Engineer: How does a binder cover oily helical side chains while accommodating the charged and polar groups beside them? That is the problem at this site on an anti-sigma factor antagonist.

The target is: MTDKKNGTTKEKLTFERKEASKGFVVLSLIGDLDMWTLPLAKERINGLVQEGKVKIVLDLERMNYIDSSGLGFFIGSLKKLRDAGGDLILINLNAYIYGIFKLIQLQHIIQTYDSLEEASKHF

The starting nanobody is: EVQLVESGGGLVQPGRSLTLSCAASGSTFSLYIMGWYRQAPGKQRELVAAIVEDLTYYADSVKGRFTISRDNAKNSIYLQMNSLRPEDTALYYCARNDLGINFGTYWGQGTQVTVSS

Backbone model:
Amino acid sequence: MTDKKNGTTKEKLTFERKEASKGFVVLSLIGDLDMWTLPLAKERINGLVQEGKVKIVLDLERMNYIDSSGLGFFIGSLKKLRDAGGDLILINLNAYIYGIFKLIQLQHIIQTYDSLEEASKHF
Amino acid sequence: EVQLVESGGGLVQPGRSLTLSCAASGSTFSLYIMGWYRQAPGKQRELVAAIVEDLTYYADSVKGRFTISRDNAKNSIYLQMNSLRPEDTALYYCARNDLGINFGTYWGQGTQVTVSS
């Protein structure tokens, strides 16, 4: 899904959603997760929670860029989902994103796996 | 500048308990992960427990025995260590990993825990 409200502004973050199993949603984040795109990502998580979907896998294979706001989004989303009785799991971290996670040890706070199949075993 | 000061280490017998404290000073308003690391002689430094807001992580070797906690009013974190084993003997470090504009890790000086009969 693209946003063309501003003719000179290119799309920075898009989403693909799939139902993987009962109560289990996969949301792919494609593009940049930063202070400018953060509201879009927050709306998507809030929307899923309002639908009662609180077991969420984020697929990060196609993320190009992340800043501190984006990292805060992962932590905030994890807390929100766990408070609602669910959980957040990340999959397919590319080398760039995984490198950032390793620098700050975020992979120990938020479960990360190499595939959806592996992640599905931990809900 | 962030400064971290650990305390509470000592020599204890197996099966006993200790509480480590880490007092932080300096101003900050960014999100950060606080952690306890340990390094035994001849071993690599390892993460033992971490906390960000109320989310926690524990290494498998300490699950069920150690508890990390935070007191925001005192700007401090704690590590409650129960059922201590000789294998827990190490220099314990408090660390802070900032998620702010300048990614970075701040380390304390370490406090020694020795578990020996």

Analyst: Every structure here is a computed model, and every outcome a prediction from it rather than a measurement. Numbering runs sequentially along each chain, without an antibody scheme.

Engineer: If we swap binder isoleucine 33 to proline, does it hold the target any differently?

Analyst: Yes, it is predicted to lose much of its hold. Ile33 in CDR1 rests against target Leu106, whereas the mutant has no reliable placement. Proline may distort the backbone supporting that contact.

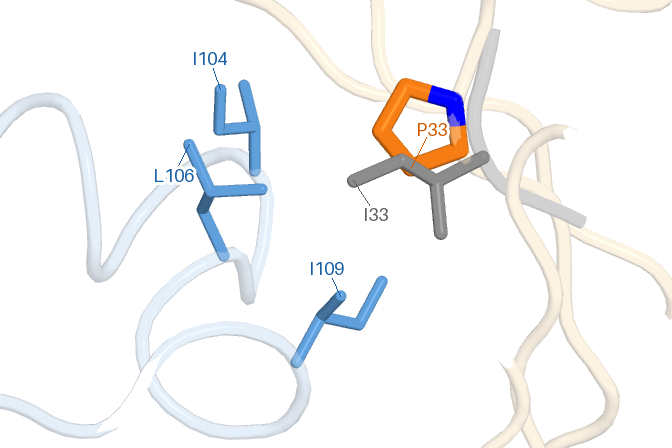
Isoleucine 33 to proline, with the old side chain gray, the new one orange, and target Ile104, Leu106 and Ile109 blue. Dashes in these pictures mark polar contacts in a single prediction; a bond that most other predictions lack is treated as absent in the text.

Engineer: Is tyrosine 57 to asparagine, in CDR2, an improvement?

Analyst: No, a predicted regression. Both residues touch target His108, and asparagine adds a hydrogen bond to its backbone. Binder Tyr37 also gains His108, while target Ile109 trades binder Leu55 for Ala50. The gains apparently cannot replace the aromatic ring.

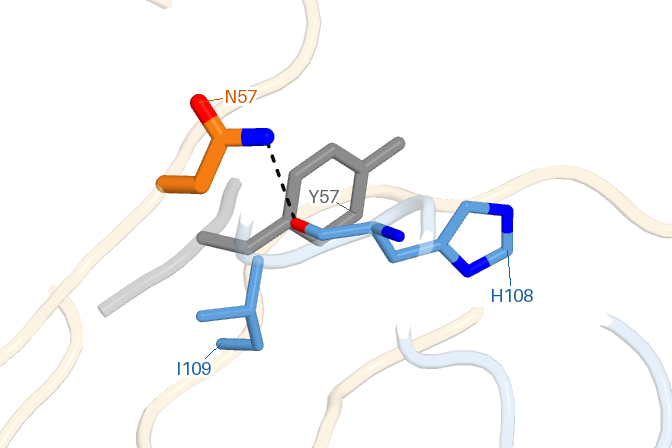
Tyrosine 57 to asparagine beside target His108 and Ile109.

Engineer: If CDR3 carried glycine 104 to proline, would binding get stronger?

Analyst: Yes, it is expected to strengthen, and this becomes the baseline. Neither residue steadily touches the target, so contacts don't explain it. Proline may stiffen the loop in a useful shape.

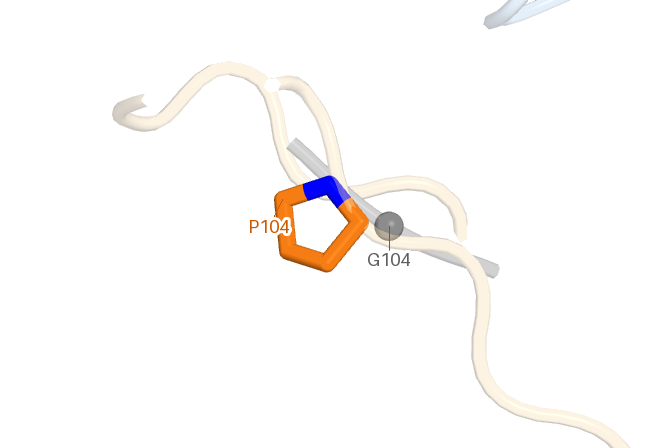
Glycine 104 to proline, with no target residue close enough to draw.

Engineer: With phenylalanine 103 to isoleucine, is the complex more or less stable?

Analyst: Less stable, in the model. This CDR3 ring lies against target Leu71, Ile100 and Ile104, while isoleucine makes no lasting contact. Binder Leu99 replaces Leu31 on target Ile75, and binder Ile101 reaches target Ile100, seemingly without compensating.

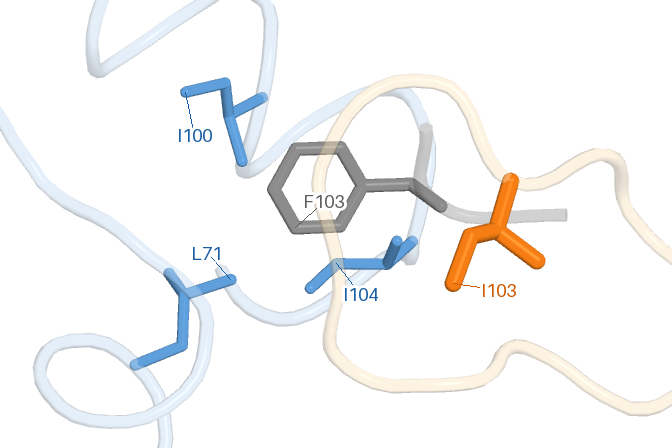
Phenylalanine 103 to isoleucine near target Leu71, Ile100 and Ile104.

Engineer: I'm considering ordering leucine 99 to valine. Does it bind better or worse than the baseline?

Analyst: Far worse, by prediction. Leu99 in CDR3 meets target Leu71 and Ile104, and the mutant finds no convincing fit. Valine is probably too short to bridge them.

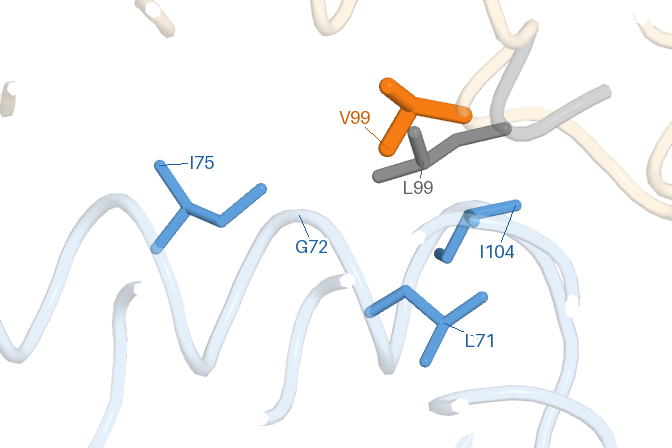
Leucine 99 to valine, overlaid on the earlier pose near target Leu71 and Ile104.

Engineer: Predict the consequence of glycine 100 to proline for target engagement.

Analyst: Probably weaker engagement. Either residue only grazes target Ser68, but binder Phe103 loses target Ile104, suggesting that proline here bends CDR3 unfavorably.

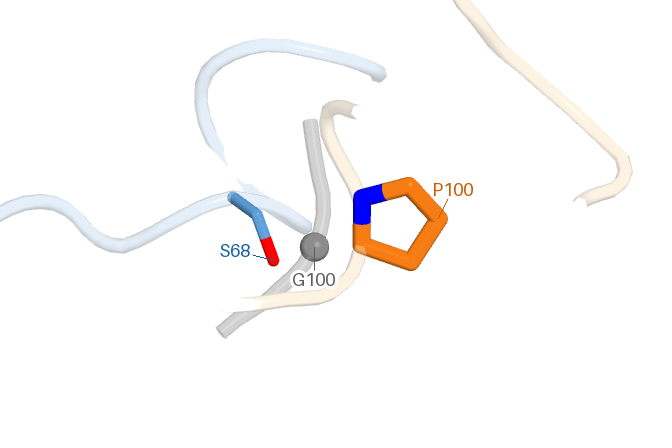
Glycine 100 to proline near target Ser68, with the old binder overlaid on the new pose.

Engineer: Does swapping aspartate 98 to glycine change the binder's hold?

Analyst: Yes, the predicted hold drops sharply, with no dependable bound arrangement. Asp98 only brushes target Ile104, which hardly explains so large a loss. Glycine might leave CDR3 too flexible.

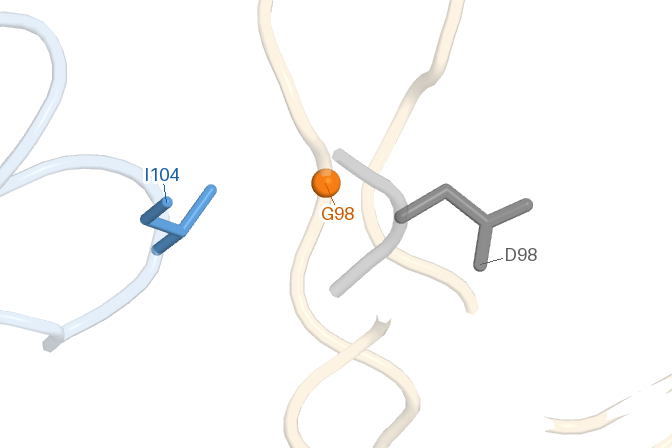
Aspartate 98 to glycine, overlaid on the earlier pose near target Ile104.

Engineer: Does alanine 50 to leucine represent an improvement?

Analyst: Yes, a large predicted improvement, and it joins Pro104 in the baseline. Ala50 in CDR2 has no steady contact, whereas leucine reaches target Gln105 and His108. It likely fills empty space, since even polar residues offer surfaces to pack against.

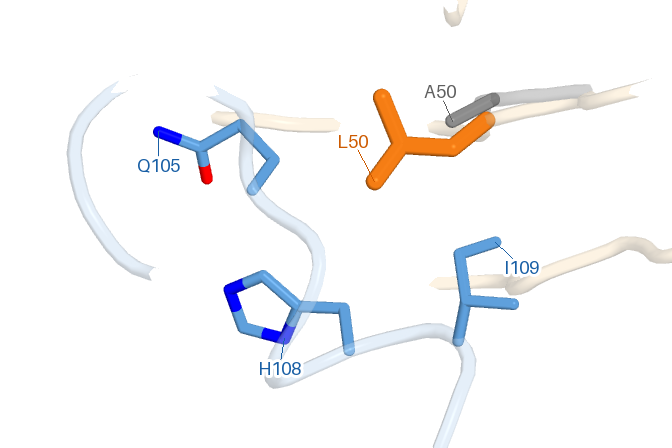
Alanine 50 to leucine beside target Gln105, His108 and Ile109.

Engineer: If CDR2 carried leucine 55 to isoleucine, would binding strengthen?

Analyst: No, it is expected to weaken greatly. Leu55 touches target Leu78, Lys79 and Ile109, but isoleucine keeps only Lys79. Branching closer to the backbone apparently costs it the hydrophobic partners.

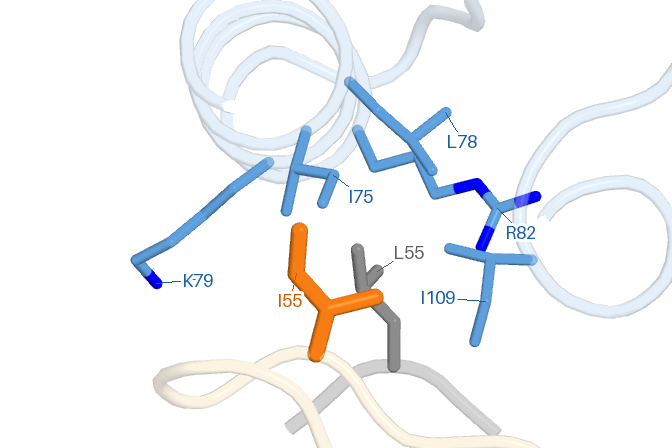
Leucine 55 to isoleucine near target Leu78, Lys79 and Ile109.

Engineer: If glutamate 53 to leucine and isoleucine 101 to aspartate go in together, is the complex more or less stable?

Analyst: More stable, as modelled, so both enter the baseline. In CDR2, position 53 gives up its salt bridge to target Lys79 but still lies against it and adds target Ile75. Position 101 in CDR3 has no steady contact either way. Binder Leu50 gains target Ile109, while binder Asp54 approaches the like-charged target Asp83. Added hydrophobic burial may outweigh the electrostatic costs, but neither mutation can be credited alone.

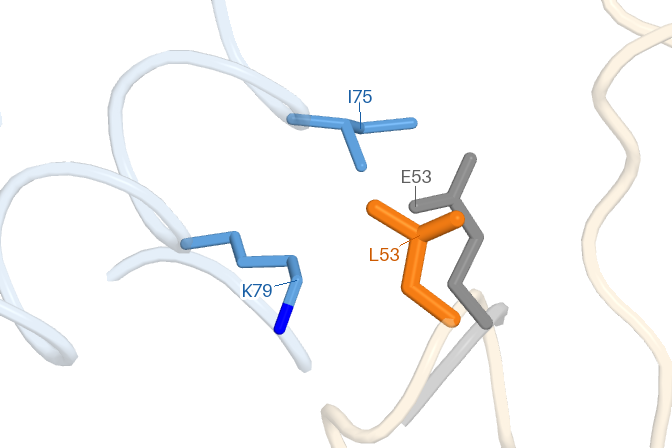
Glutamate 53 to leucine beside target Ile75 and Lys79.

Engineer: Suppose I order tyrosine 57 to threonine. Is it better or worse than the baseline?

Analyst: Much worse in predicted binding. Threonine keeps contact with target His108 and hydrogen-bonds to its backbone, but binder Leu50 loses target Gln105 and binder Leu55 loses target Ile109. Again, a hydrogen bond seems a poor substitute for the ring.

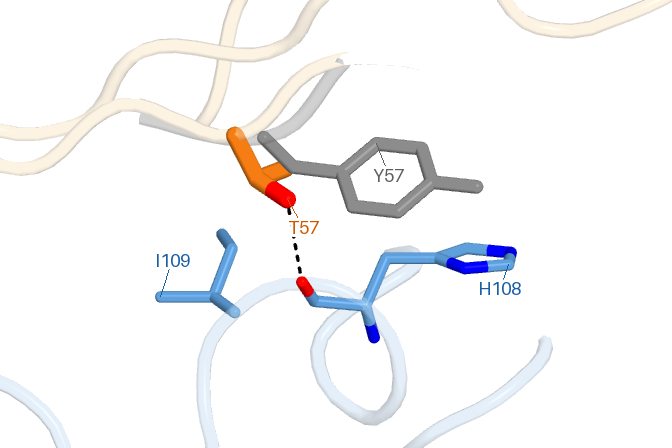
Tyrosine 57 to threonine beside target His108 and Ile109.

Engineer: What do you predict for engagement with leucine 55 to phenylalanine?

Analyst: Probably far weaker engagement. The ring retains target Leu78, Lys79 and Ile109 and adds Arg82, so the contacts don't account for the loss. Its shape may fit poorly.

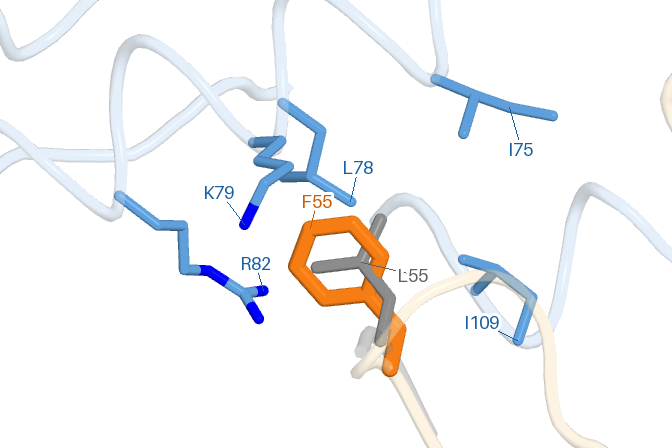
Leucine 55 to phenylalanine near target Leu78, Lys79, Arg82 and Ile109.

Engineer: And with leucine 55 to tryptophan, does the binder hold on differently?

Analyst: Yes, its computed hold is far poorer. Leucine's contacts give way to no trustworthy placement. Together with isoleucine and phenylalanine, this suggests that the position needs leucine's shape as well as its hydrophobicity.

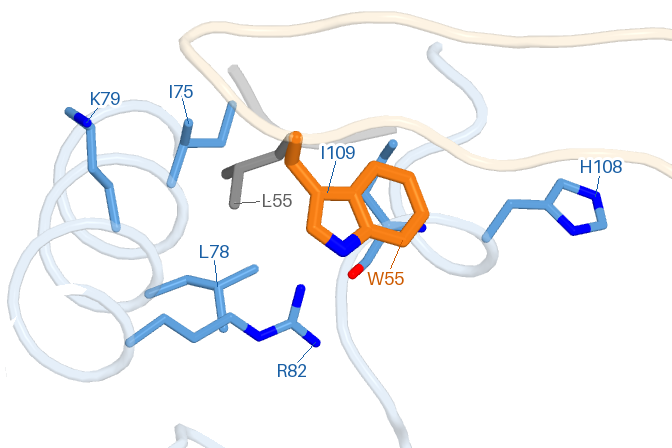
Leucine 55 to tryptophan, overlaid on the earlier pose near target Leu78, Lys79 and Ile109.

Engineer: Is leucine 50 to tryptophan with valine 52 to phenylalanine an improvement?

Analyst: No, a large predicted regression. In the baseline's CDR2, Leu50 meets target Gln105, His108 and Ile109, and Val52 meets target Ile75 and Ile109. The mutant cannot be placed reliably, perhaps through crowding by either ring or both.

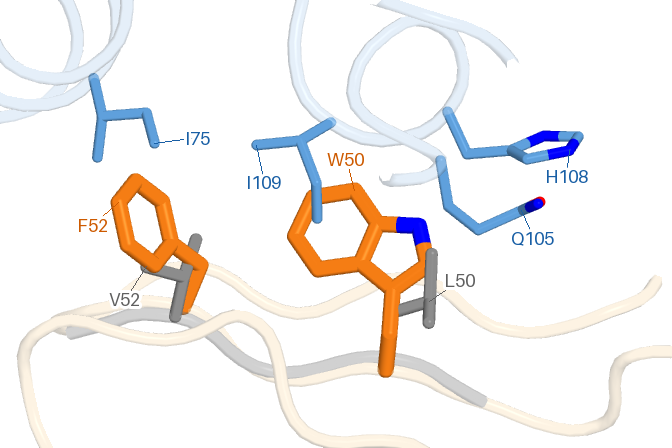
Leucine 50 to tryptophan and valine 52 to phenylalanine, overlaid on the earlier pose near target Ile75, Gln105, His108 and Ile109.

Engineer: Would isoleucine 33 to leucine make binding stronger?

Analyst: No, predicted binding stays about the same, and the baseline keeps Ile33. Leucine retains target Leu106 and trades Ile104 for Gln105, while binder Leu50 loses target Ile109. A similar aliphatic side chain seems tolerated.

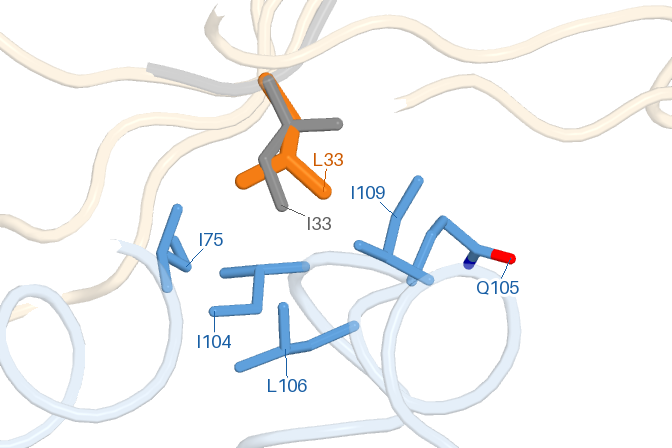
Isoleucine 33 to leucine near target Ile104, Gln105 and Leu106.

Engineer: With leucine 50 to serine and leucine 53 to glutamine, is the complex more or less stable?

Analyst: Far less stable, by prediction. Binder Leu50 covers target Gln105, His108 and Ile109, and Leu53 covers target Ile75 and Lys79. The polar pair yields no credible complex, plausibly through lost hydrophobic packing, though their effects cannot be separated.

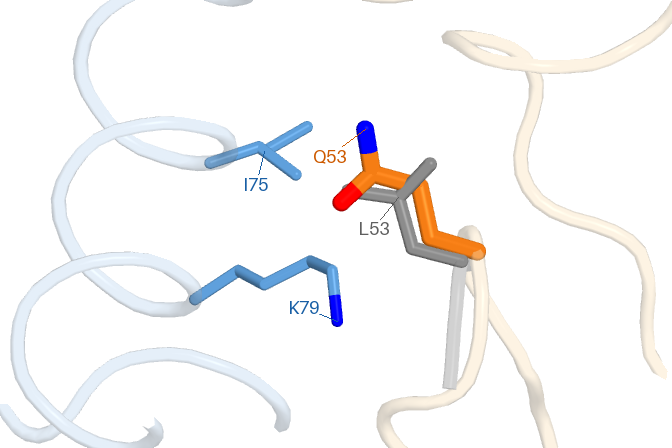
Leucine 53 to glutamine, overlaid on the earlier pose near target Ile75 and Lys79.

Engineer: If I order tyrosine 57 to glutamine, should I expect better or worse binding?

Analyst: Expect much worse. Glutamine still touches target His108 and hydrogen-bonds to its backbone, as asparagine and threonine do. All fall short of tyrosine, which suggests that its broad ring matters more.

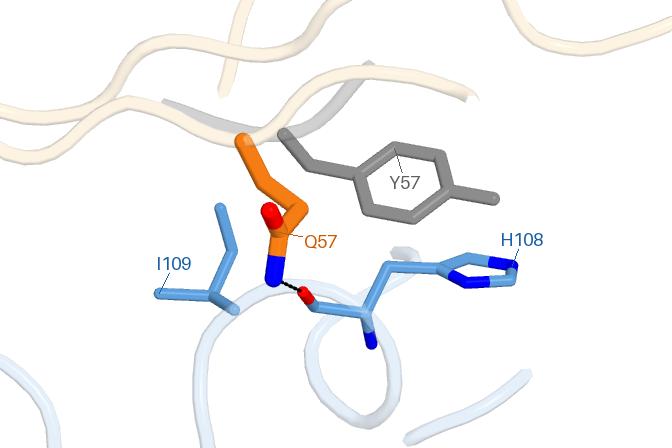
Tyrosine 57 to glutamine beside target His108 and Ile109.

Engineer: Predict engagement for valine 52 to leucine together with leucine 99 to glycine.

Analyst: Probably far weaker. Binder Val52 sits against target Ile75 and Ile109, and binder Leu99 against target Leu71 and Ile104, but the mutant's placement is uncertain. Crowding at 52, a gap at 99, or both could be responsible.

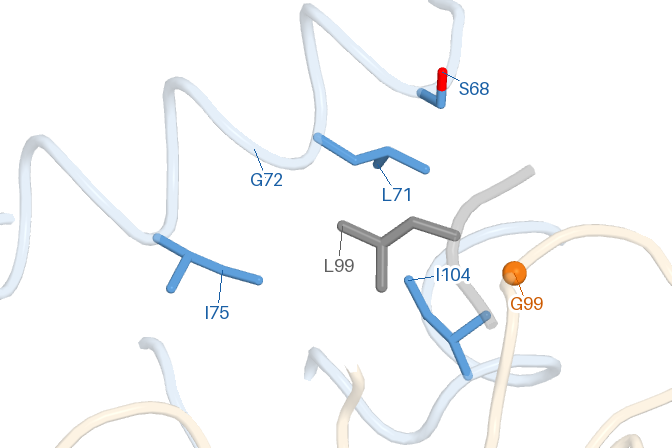
Leucine 99 to glycine, overlaid on the earlier pose near target Leu71 and Ile104.

Engineer: If we swap leucine 53 to serine, does the hold change?

Analyst: Yes, much of the predicted hold is lost, and no clear binding mode emerges. Leucine reaches target Ile75 and Lys79, and the original glutamate also reaches Lys79. Serine is probably too short for either.

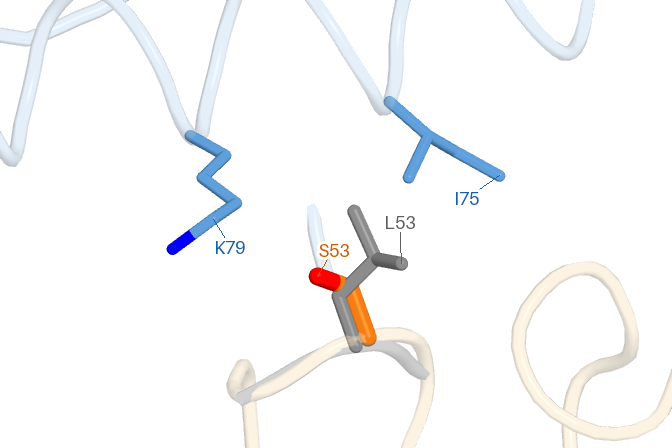
Leucine 53 to serine, overlaid on the earlier pose near target Ile75 and Lys79.

Engineer: Which design is best overall?

Analyst: The one carrying alanine 50 to leucine, glutamate 53 to leucine, isoleucine 101 to aspartate and glycine 104 to proline. It is predicted to bind far better than the start, with a confidently modelled interface.

Its sequence is: EVQLVESGGGLVQPGRSLTLSCAASGSTFSLYIMGWYRQAPGKQRELVALIVLDLTYYADSVKGRFTISRDNAKNSIYLQMNSLRPEDTALYYCARNDLGDNFPTYWGQGTQVTVSS

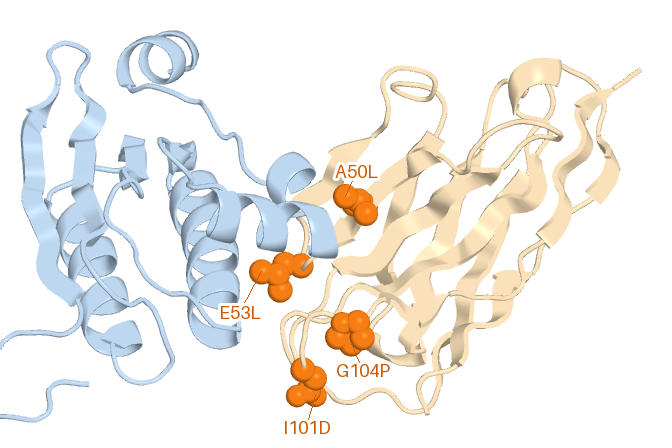
The final complex, with the target pale blue, the binder pale orange, and side chains that differ from the start as orange spheres.

Engineer: What does this target want from a binder?

Analyst: The predictions favor closely fitted hydrophobic side chains. In CDR2, that means Leu50 against target Gln105, His108 and Ile109, Val52 and Leu53 around target Ile75, Leu55 among target Leu78, Lys79 and Ile109, and aromatic Tyr57 on target His108. Binder Asp54 supplies a salt bridge to target Lys79, though no mutant tests it.

In CDR1, position 33 accepts isoleucine or leucine against target Leu106. In CDR3, Leu99 and Phe103 cover target Leu71 and Ile104, while binder Asp98 and Pro104 may support the loop's shape.

The predictions disfavor proline at binder positions 33 and 100, glycine at 98, smaller side chains at 53, 99 and 103, rings or altered branching at 55, and trading the ring at 57 for a hydrogen bond.